# Substitutions in a nanobody against a PAAR domain protein

The target was a PAAR domain-containing protein from Paraburkholderia bonniea.

Target sequence: MGQLVKHGDPTTTGGIVIALTATMFEESRRLALHGDEATCGTCKGSFRIFGTADHMSENGRAMVQHGDKVMCPCGKNRVLTDSTMVYGDGGGGK

Starting nanobody, numbered sequentially along the chain: QVQLVESGGGLVQAGGSLRLSCTASGRTSSIYTMAWFRQAPGKEREFLATVFWRSGKTYYMDSVKGRFTISRDKGKNTVYLQMDSLKPEDTAVYYCTALLSTPDFLGYWGQGTQVTVSS

The two are predicted to dock like this:
């Protein structure tokens, strides 16, 4: 079940999600959308996130869920979250 | 600002266990996550596990899932890495990291502690 990623969430390379455009929030942090960027601790810089929570969107951009890829050269950068907001039935389903 | 001090590294035989600790001091009220990474000589730094500070939720890389356990003690501002069933390929410098939510979602790194697993 996909948990929705928000601004400031960490990545698996020590990077940080930068989500500045969505109008939806959890706990005062904007939710991340496909094409938002995250930094990469290995690749030095920020790169687009490929959002896969495609049952939820804003302005034609899918939401980003836990484990989605950051499209940086190392190929190992993924976003992590402990968000309680999930797409689908709120985290109960498969 | 946060200072991170790792401890608990050392030499251990294959199959053995070791518990690493990392204590944060300074502006610790804004800790959002703490995590462990490692780096073996000549290899890229590898993410191992993270814990979200308030919720206690954890995430592990598959390579260590089932053998390593991350945990935290919020009262002591300390994160732990329990490492069981150690293998020579676990030999590396282990780094503690912290991500603070204020003022600007900044990451901090410890100086590292050496873990050496002999065969």
């Amino acid at each position: 079940m996909g948990q929705l990623v928000k601004h400031g969430d960490p990545t698996t390379t020590g990077g940080i999600v930068i989500a500045l455009t969505a109008t939806m929030f959890e706990e005062s942090r904007r939710l991340a959308l496909h094409g938002d960027e995250a930094t990469c601790g290995t690749c030095k810089g920020s790169f687009r996130i490929f959002g896969t929570a495609d049952h939820m969107s804003e302005n034609g951009r899918a939401m980003v869920q836990h484990g989605d890829k950051v499209m940086c050269p190392c190929g190992k950068n993924r976003v992590l979250t402990d968000s309680t907001m999930v797409y689908g039935d709120g985290g109960g389903g498969k | 600002q946060v200072q991170l001090v790792e401890s608990g590294g050392g030499l251990v035989q294959a199959g053995g266990s070791l518990r690493l600790s990392c204590t944060a001091s300074g502006r610790t009220s804004s800790i959002y996550t703490m995590a462990w990474f490692r780096q073996a000589p000549g290899k890229e730094r590898e993410f191992l596990a993270t814990v979200f500070w308030r919720s206690g939720k954890t995430y592990y890389m598959d390579s260590v899932k089932g053998r390593f356990t991350i945990s935290r003690d919020k009262g002591k501002n300390t994160v732990y890495l329990q490492m069981d069933s150690l293998k020579p390929e676990d030999t590396a410098v282990y780094y503690c990291t912290a991500l603070l939510s204020t003022p600007d979602f900044l990451g901090y790194w410890g100086q590292g502690t050496q873990v050496t697993v002999s065969s």

Every structure and binding effect described here came from computation rather than experiment.

## Mutant 1: Y32→E and F52→M

In the starting design, Y32 in CDR1 hydrogen-bonded to the target's K6, D9 and R29, while F52 in CDR2 rested against its P10, L80, T81 and D82. Under Y32→E and F52→M, predicted binding was far worse.

No reliable bound structure emerged. Glutamate may have been repelled by the target's D9, or flexible methionine may have been a poor stand-in for a flat ring. The starting design remained the current lead.

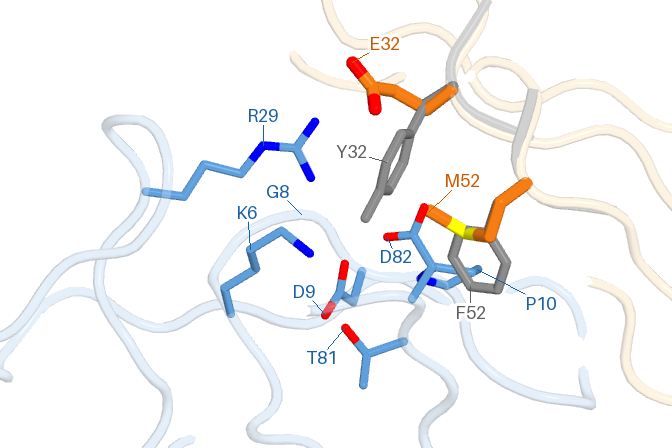
Y32→E and F52→M laid onto the earlier pose near the target's K6, D9, P10, R29 and D82, with old side chains gray, new ones orange and target residues blue. Only one of the repeated predictions is pictured each time, with dashes for its possible hydrogen bonds; some don't hold up in repeat predictions, and the text doesn't count them.

## Mutant 2: T33→I and L99→S

The nanobody's T33 (CDR1) and L99 (CDR3) both touched the target's P10, and L99 also reached I16. Here T33→I and L99→S sharply lowered predicted binding.

The complex could not be modelled with confidence. Serine probably left these nonpolar strand residues poorly covered, though the bulkier isoleucine could also have crowded P10.

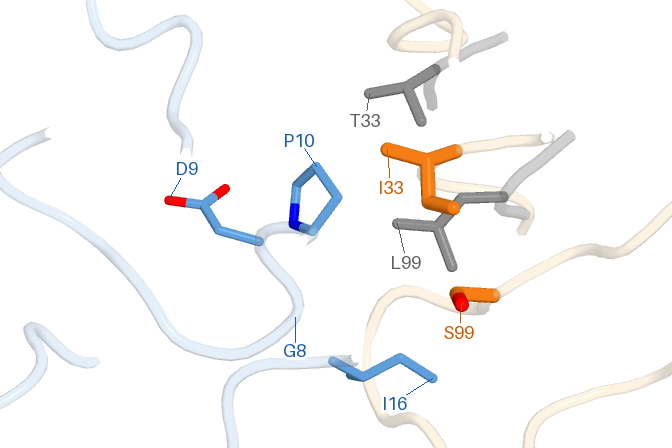
T33→I and L99→S beside the target's G8, D9, P10 and I16.

## Mutant 3: F52→H and F105→I

This mutant replaced F52, on the target's P10 and L80 patch, and CDR3's F105, which lay against the target's H7, G8 and R29. It was predicted to perform far worse than the current lead.

Its placement on the target was uncertain. Both substitutions gave up a broad hydrophobic ring, and either could have been responsible.

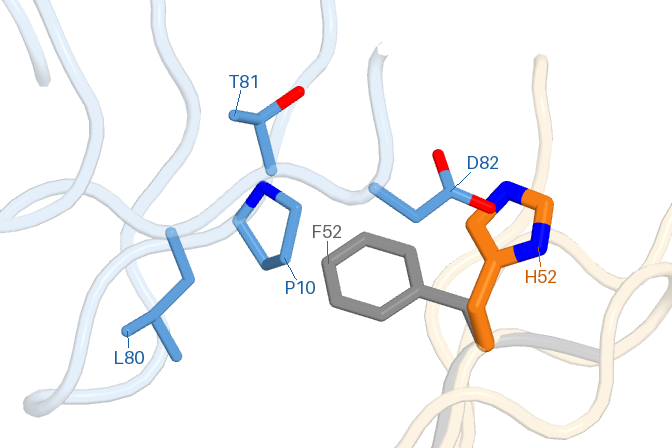
F52→H laid onto the earlier pose, with the target's P10, L80, T81 and D82.

## Mutant 4: F52→H and K57→H

Histidine went into both position 52, over the target's P10 and L80, and position 57 of CDR2, where lysine had leaned on the target's D82. The modelled outcome was a much looser binder than the current lead.

Again there was no trustworthy pose. Every mutant so far lacking F52 had fared badly, suggesting that this patch preferred a large nonpolar ring, although each also carried another substitution.

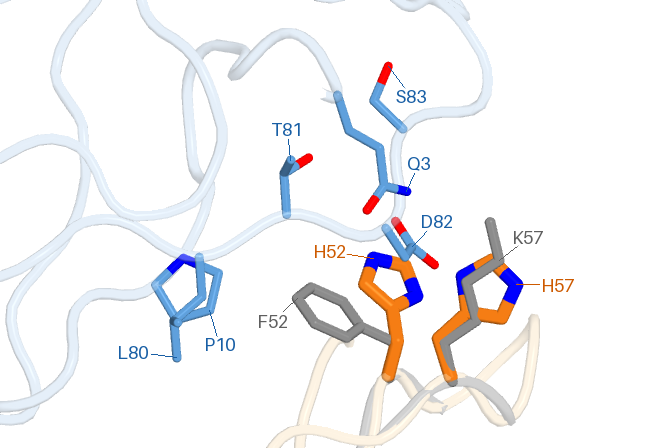
F52→H and K57→H laid onto the earlier pose, near the target's Q3, P10, L80 and D82.

## Mutant 5: G107→I

G107, in CDR3, made no lasting contact with the target. After G107→I, the nanobody was predicted to bind much more tightly.

The isoleucine settled against the target's G14, G15 and I16. Glycines leave a strand's backbone exposed, so a branched hydrophobic side chain can lie close against it, here with I16 as a nonpolar neighbor. Covering that surface probably explained the gain. This mutant became the current lead.

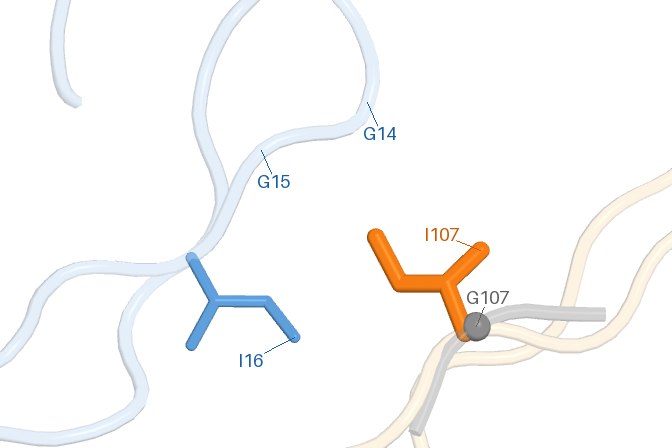
G107→I next to the target's G14, G15 and I16.

## Mutant 6: F105→I

In the current lead, F105 spanned the target's H7, G8, I16 and R29. Under F105→I alone, computed binding was far worse.

Isoleucine kept H7, G8 and I16 but fell short of R29. The nanobody's Y32 also lost its hydrogen bond to R29, and I107 slipped off the target's G14. New contacts from the nanobody's S101 to R29 and from Y32 to G8 did not compensate. An aromatic face can lie along an arginine, which likely made the ring hard to replace.

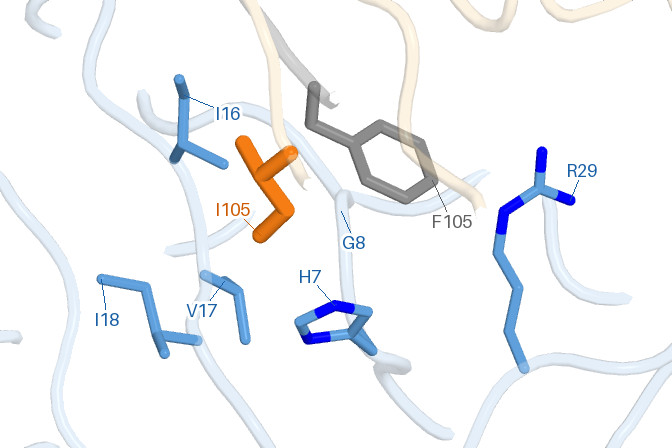
F105→I among the target's H7, G8, I16 and R29.

## Mutant 7: Y32→F and F105→Y

This pair removed the hydroxyl from Y32, which hydrogen-bonded to the target's K6, D9 and R29, and added one to F105, beside the target's H7, G8, I16 and R29. Here the substitutions lowered predicted binding.

F32 merely rested on R29, while Y105 hydrogen-bonded to R29 and kept the ring's other contacts. Elsewhere, the nanobody's E44 gained a salt bridge to the target's K76, and its Y59 lost a hydrogen bond to the backbone of the target's T81. Losing the polar contacts at 32 was a plausible cause, though not an isolated one.

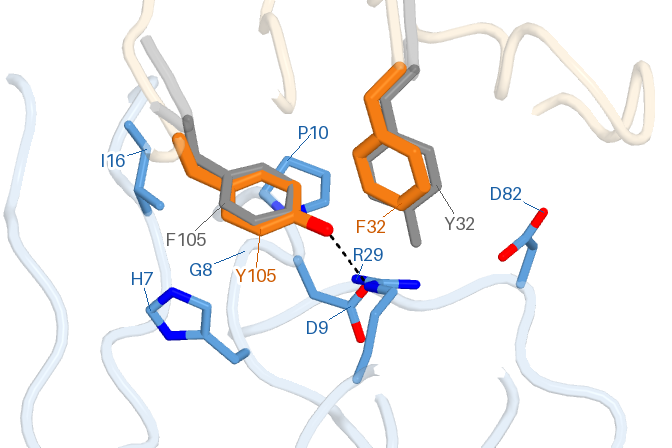
Y32→F and F105→Y with the target's H7, G8, D9, I16 and R29.

## Mutant 8: Y32→D and F52→N

Small polar residues replaced Y32, at the target's K6, D9 and R29, and F52, on its P10 and L80 patch. This variant was predicted to perform far worse against the target than the current lead.

The modelling found no convincing complex. Asparagine offered little to a nonpolar patch, and aspartate may have brought its charge near the target's D9, but the pair could not separate these effects.

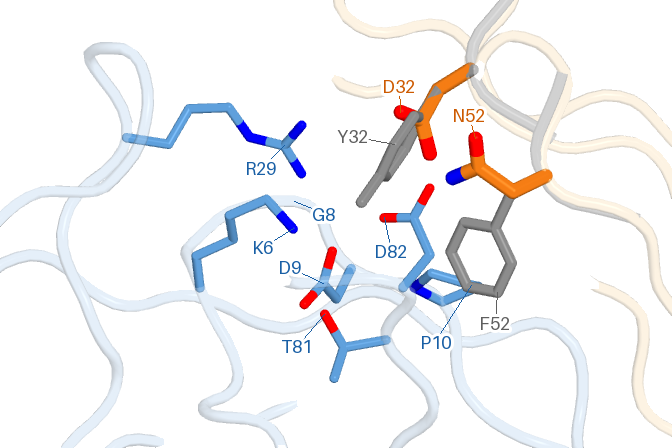
Y32→D and F52→N laid onto the earlier pose, near the target's K6, D9, P10, R29 and D82.

## Mutant 9: K57→L

The nanobody's K57 lay against the target's D82. With K57→L, the computed result was a binder on par with the current lead.

Leucine touched D82 as well, suggesting that the lysine's positive charge had contributed little despite its acidic neighbor. The lead kept K57.

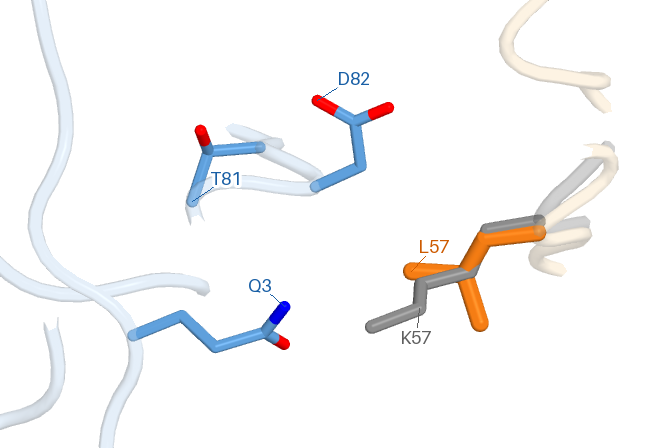
K57→L near the target's Q3, T81 and D82.

## Mutant 10: Y32→F and Y59→L

Y32 hydrogen-bonded to the target's K6, D9 and R29. Y59, in CDR2, rested on the target's H66 and hydrogen-bonded to Q3 and the T81 backbone. After Y32→F and Y59→L, the nanobody was expected to bind far more loosely.

No dependable pose was found. Neither new side chain could form hydrogen bonds, so the mutant may have lost polar anchors at separate parts of the interface.

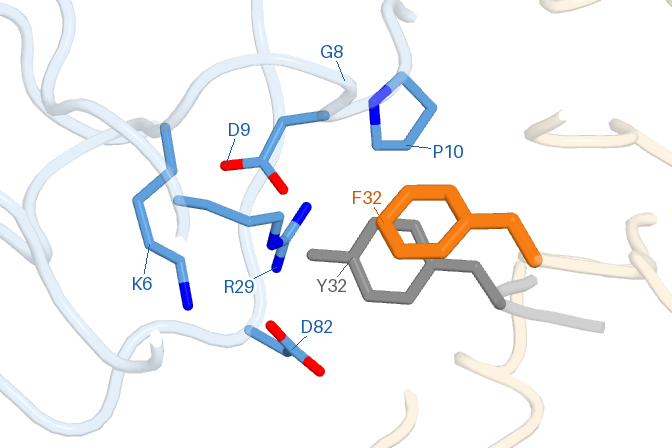
Y32→F beside the target's K6, D9, P10, R29 and D82.

## Mutant 11: L99→I and L106→I

In CDR3, L99 covered the target's P10 and I16, while L106 only grazed I16. Under L99→I and L106→I, predicted binding to the target was better.

Both isoleucines kept the same partners, and the nanobody's Y32 gained a hydrogen bond to the target's D82. Branching closer to the backbone may have subtly reshaped the loop, but the contacts did not show which substitution helped. Both were carried forward with I107 as the current lead.

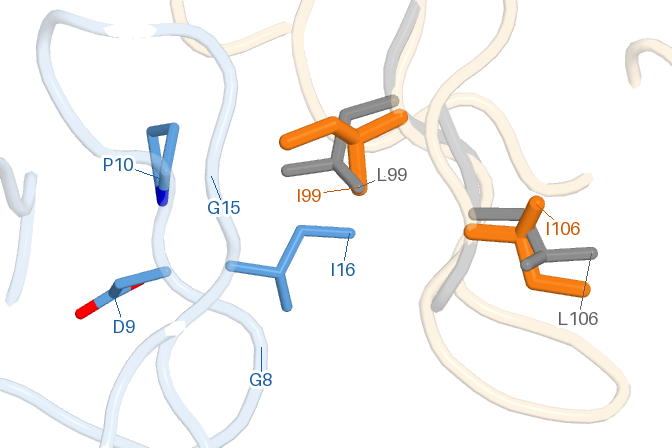
L99→I and L106→I with the target's G8, D9, P10, G15 and I16.

## Mutant 12: F105→P

The lead's F105 still lay across the target's H7, G8, I16 and R29. Here F105→P lowered computed binding.

Proline reached only H7 and I16. The nanobody's Y32 lost its hydrogen bonds to the target's R29 and D82, and I107 lost touch with I16. New hydrogen bonds, from the nanobody's S101 to R29 and its P103 backbone to H7, were not enough. As with isoleucine, removing the aromatic ring seemed to unsettle the contacts around R29.

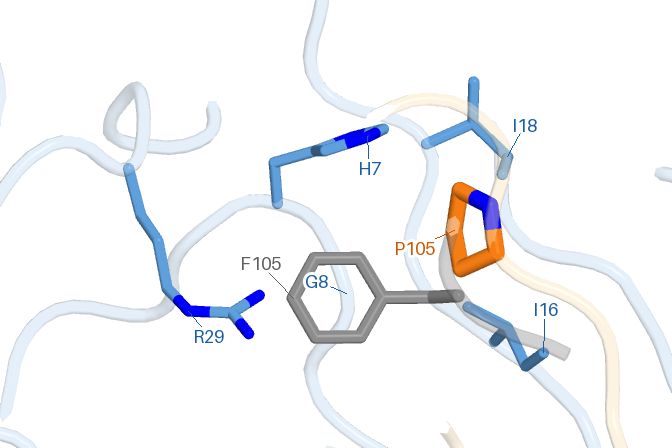
F105→P near the target's H7, G8, I16 and R29.

## Mutant 13: I106→D

The nanobody's I106 just brushed the target's I16. The I106→D variant was predicted to perform on par with the current lead.

Aspartate stayed equally peripheral, although neighboring I107 lost its contact with I16. Tolerance of a charge suggested that position 106 was largely exposed, and hinted that L99→I had mattered more in mutant 11. The lead kept I106.

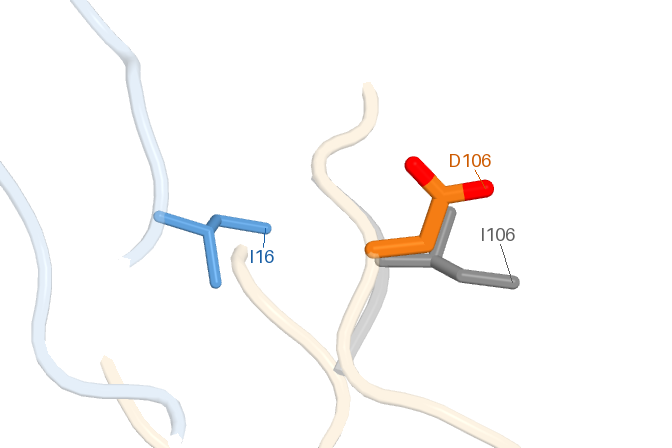
I106→D and the target's I16.

## Mutant 14: S55→I

S55, in CDR2, hydrogen-bonded to the target's D82. For S55→I, the prediction was a looser binder than the current lead.

Isoleucine pressed against D82, as the nanobody's Y32 now did too, but could not hydrogen-bond to it. A carboxylate generally prefers a hydroxyl to a hydrocarbon neighbor, which probably accounted for the loss.

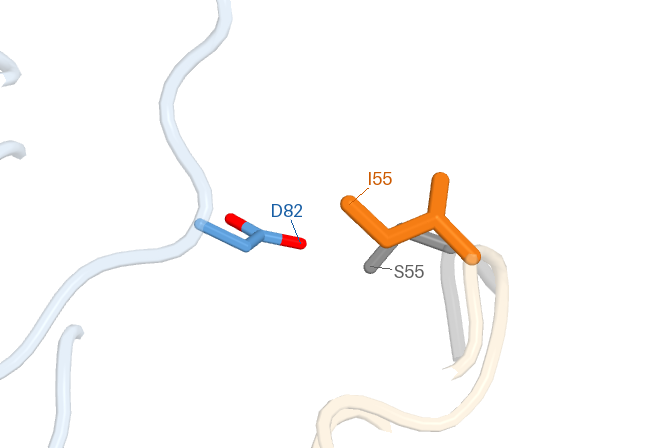
S55→I beside the target's D82.

## Mutant 15: S55→H and D104→N

The nanobody's S55 hydrogen-bonded to the target's D82, and D104 in CDR3 did the same with the target's H7. After S55→H and D104→N, the nanobody was predicted to bind more loosely.

Neither new residue held a stable contact. Histidine may have been too large to take serine's place, and neutral asparagine may have been a weaker partner for H7. Their separate costs remained unknown.

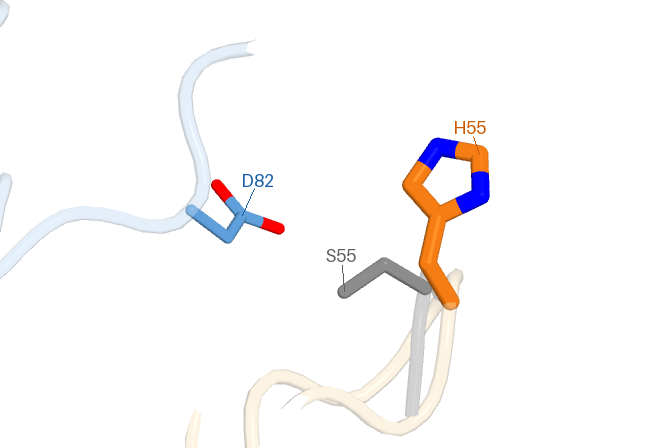
S55→H with the target's D82.

## Mutant 16: F105→Y

This substitution added a hydroxyl to the ring lying on the target's H7, G8, I16 and R29. Under F105→Y, predicted binding was essentially unaffected.

Tyrosine stayed on H7, G8 and R29, gaining a hydrogen bond to R29 while losing I16. Either aromatic ring appeared to serve, and the lead kept F105. This also pointed to Y32→F as the likelier problem in mutant 7, although that was built on an earlier lead.

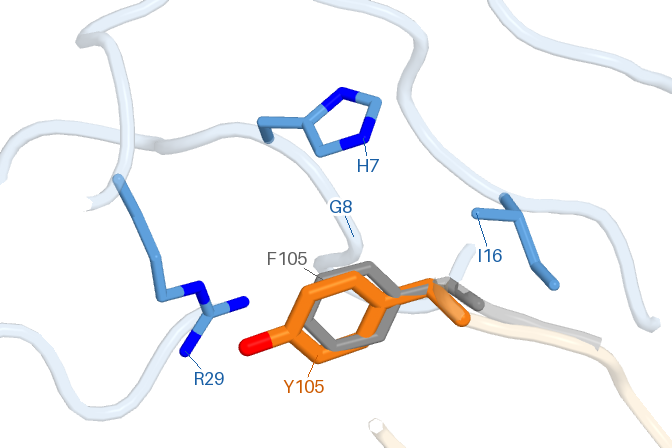
F105→Y among the target's H7, G8, I16 and R29.

## Mutant 17: Y32→D

In the current lead, Y32 hydrogen-bonded to the target's K6, D9, R29 and D82. Here Y32→D kept predicted binding about steady.

Aspartate formed a salt bridge with R29, which perhaps offset both the lost hydrogen bonds and its closeness to the like-charged D9. The nanobody's S55 also settled against D82. Tyrosine was therefore replaceable here, making F52→N the stronger suspect in mutant 8. The lead kept Y32.

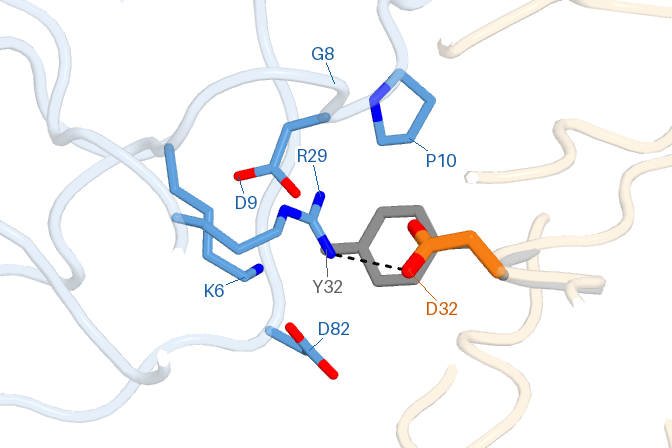
Y32→D near the target's K6, D9, R29 and D82.

## Mutant 18: F52→N and I107→N

Asparagine replaced both F52, on the target's P10, L80, T81 and D82, and I107, on its G14 and I16. This variant was predicted to perform far worse than the current lead.

No credible bound arrangement remained. Putting polar amides on separate hydrophobic patches likely removed much of the packing, though neither substitution could be blamed alone.

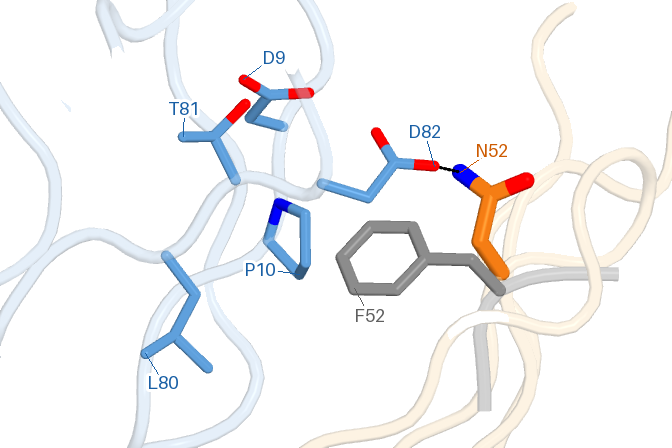
F52→N with the target's D9, P10, L80, T81 and D82.

## What this target wants from a binder

The best design was mutant 11, carrying L99→I, L106→I and G107→I. It had a confidently modelled interface and was predicted to bind far better than the starting nanobody.

Final sequence: QVQLVESGGGLVQAGGSLRLSCTASGRTSSIYTMAWFRQAPGKEREFLATVFWRSGKTYYMDSVKGRFTISRDKGKNTVYLQMDSLKPEDTAVYYCTAILSTPDFIIYWGQGTQVTVSS

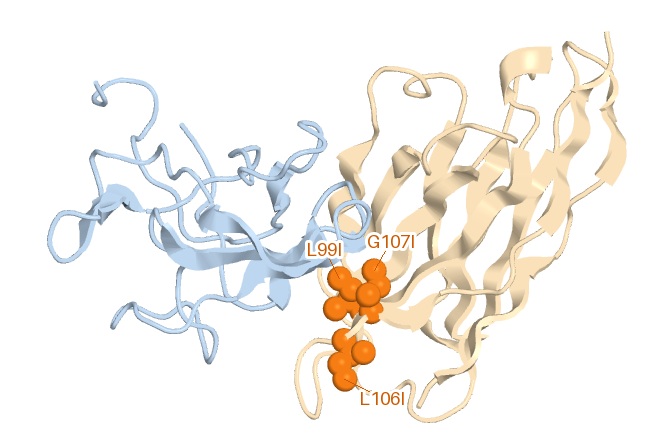
The final complex, with the target pale blue, the nanobody pale orange and the side chains that differ from the start as orange spheres.

The predictions favored hydrophobic cover for the target's strands. The clearest gain came from isoleucine at nanobody position 107, against the target's G14 and I16. Isoleucine at 99, over P10 and I16, was part of a further gain. Phenylalanine at 52, on P10 and L80, looked important too: every mutant replacing it fared far worse, although it was never changed alone. Position 105 favored an aromatic ring, phenylalanine or tyrosine, that reached the target's R29.

The target's charged residues favored suitable polar partners. At nanobody position 32, tyrosine and aspartate both engaged R29, and at 55, serine suited D82. The nanobody's D104 and Y59 were changed only in pairs that lost ground, so keeping them is the cautious choice. Its framework residues F37 and F47 touched the target's T12 to G14 stretch but were never varied. Positions 57 and 106 each tolerated a very different side chain.

The predictions argued against aliphatic residues at 105 and bulky ones at 55. More tentatively, they disfavored phenylalanine at 32, replacing the ring at 52, and small polar residues at 99 or 107.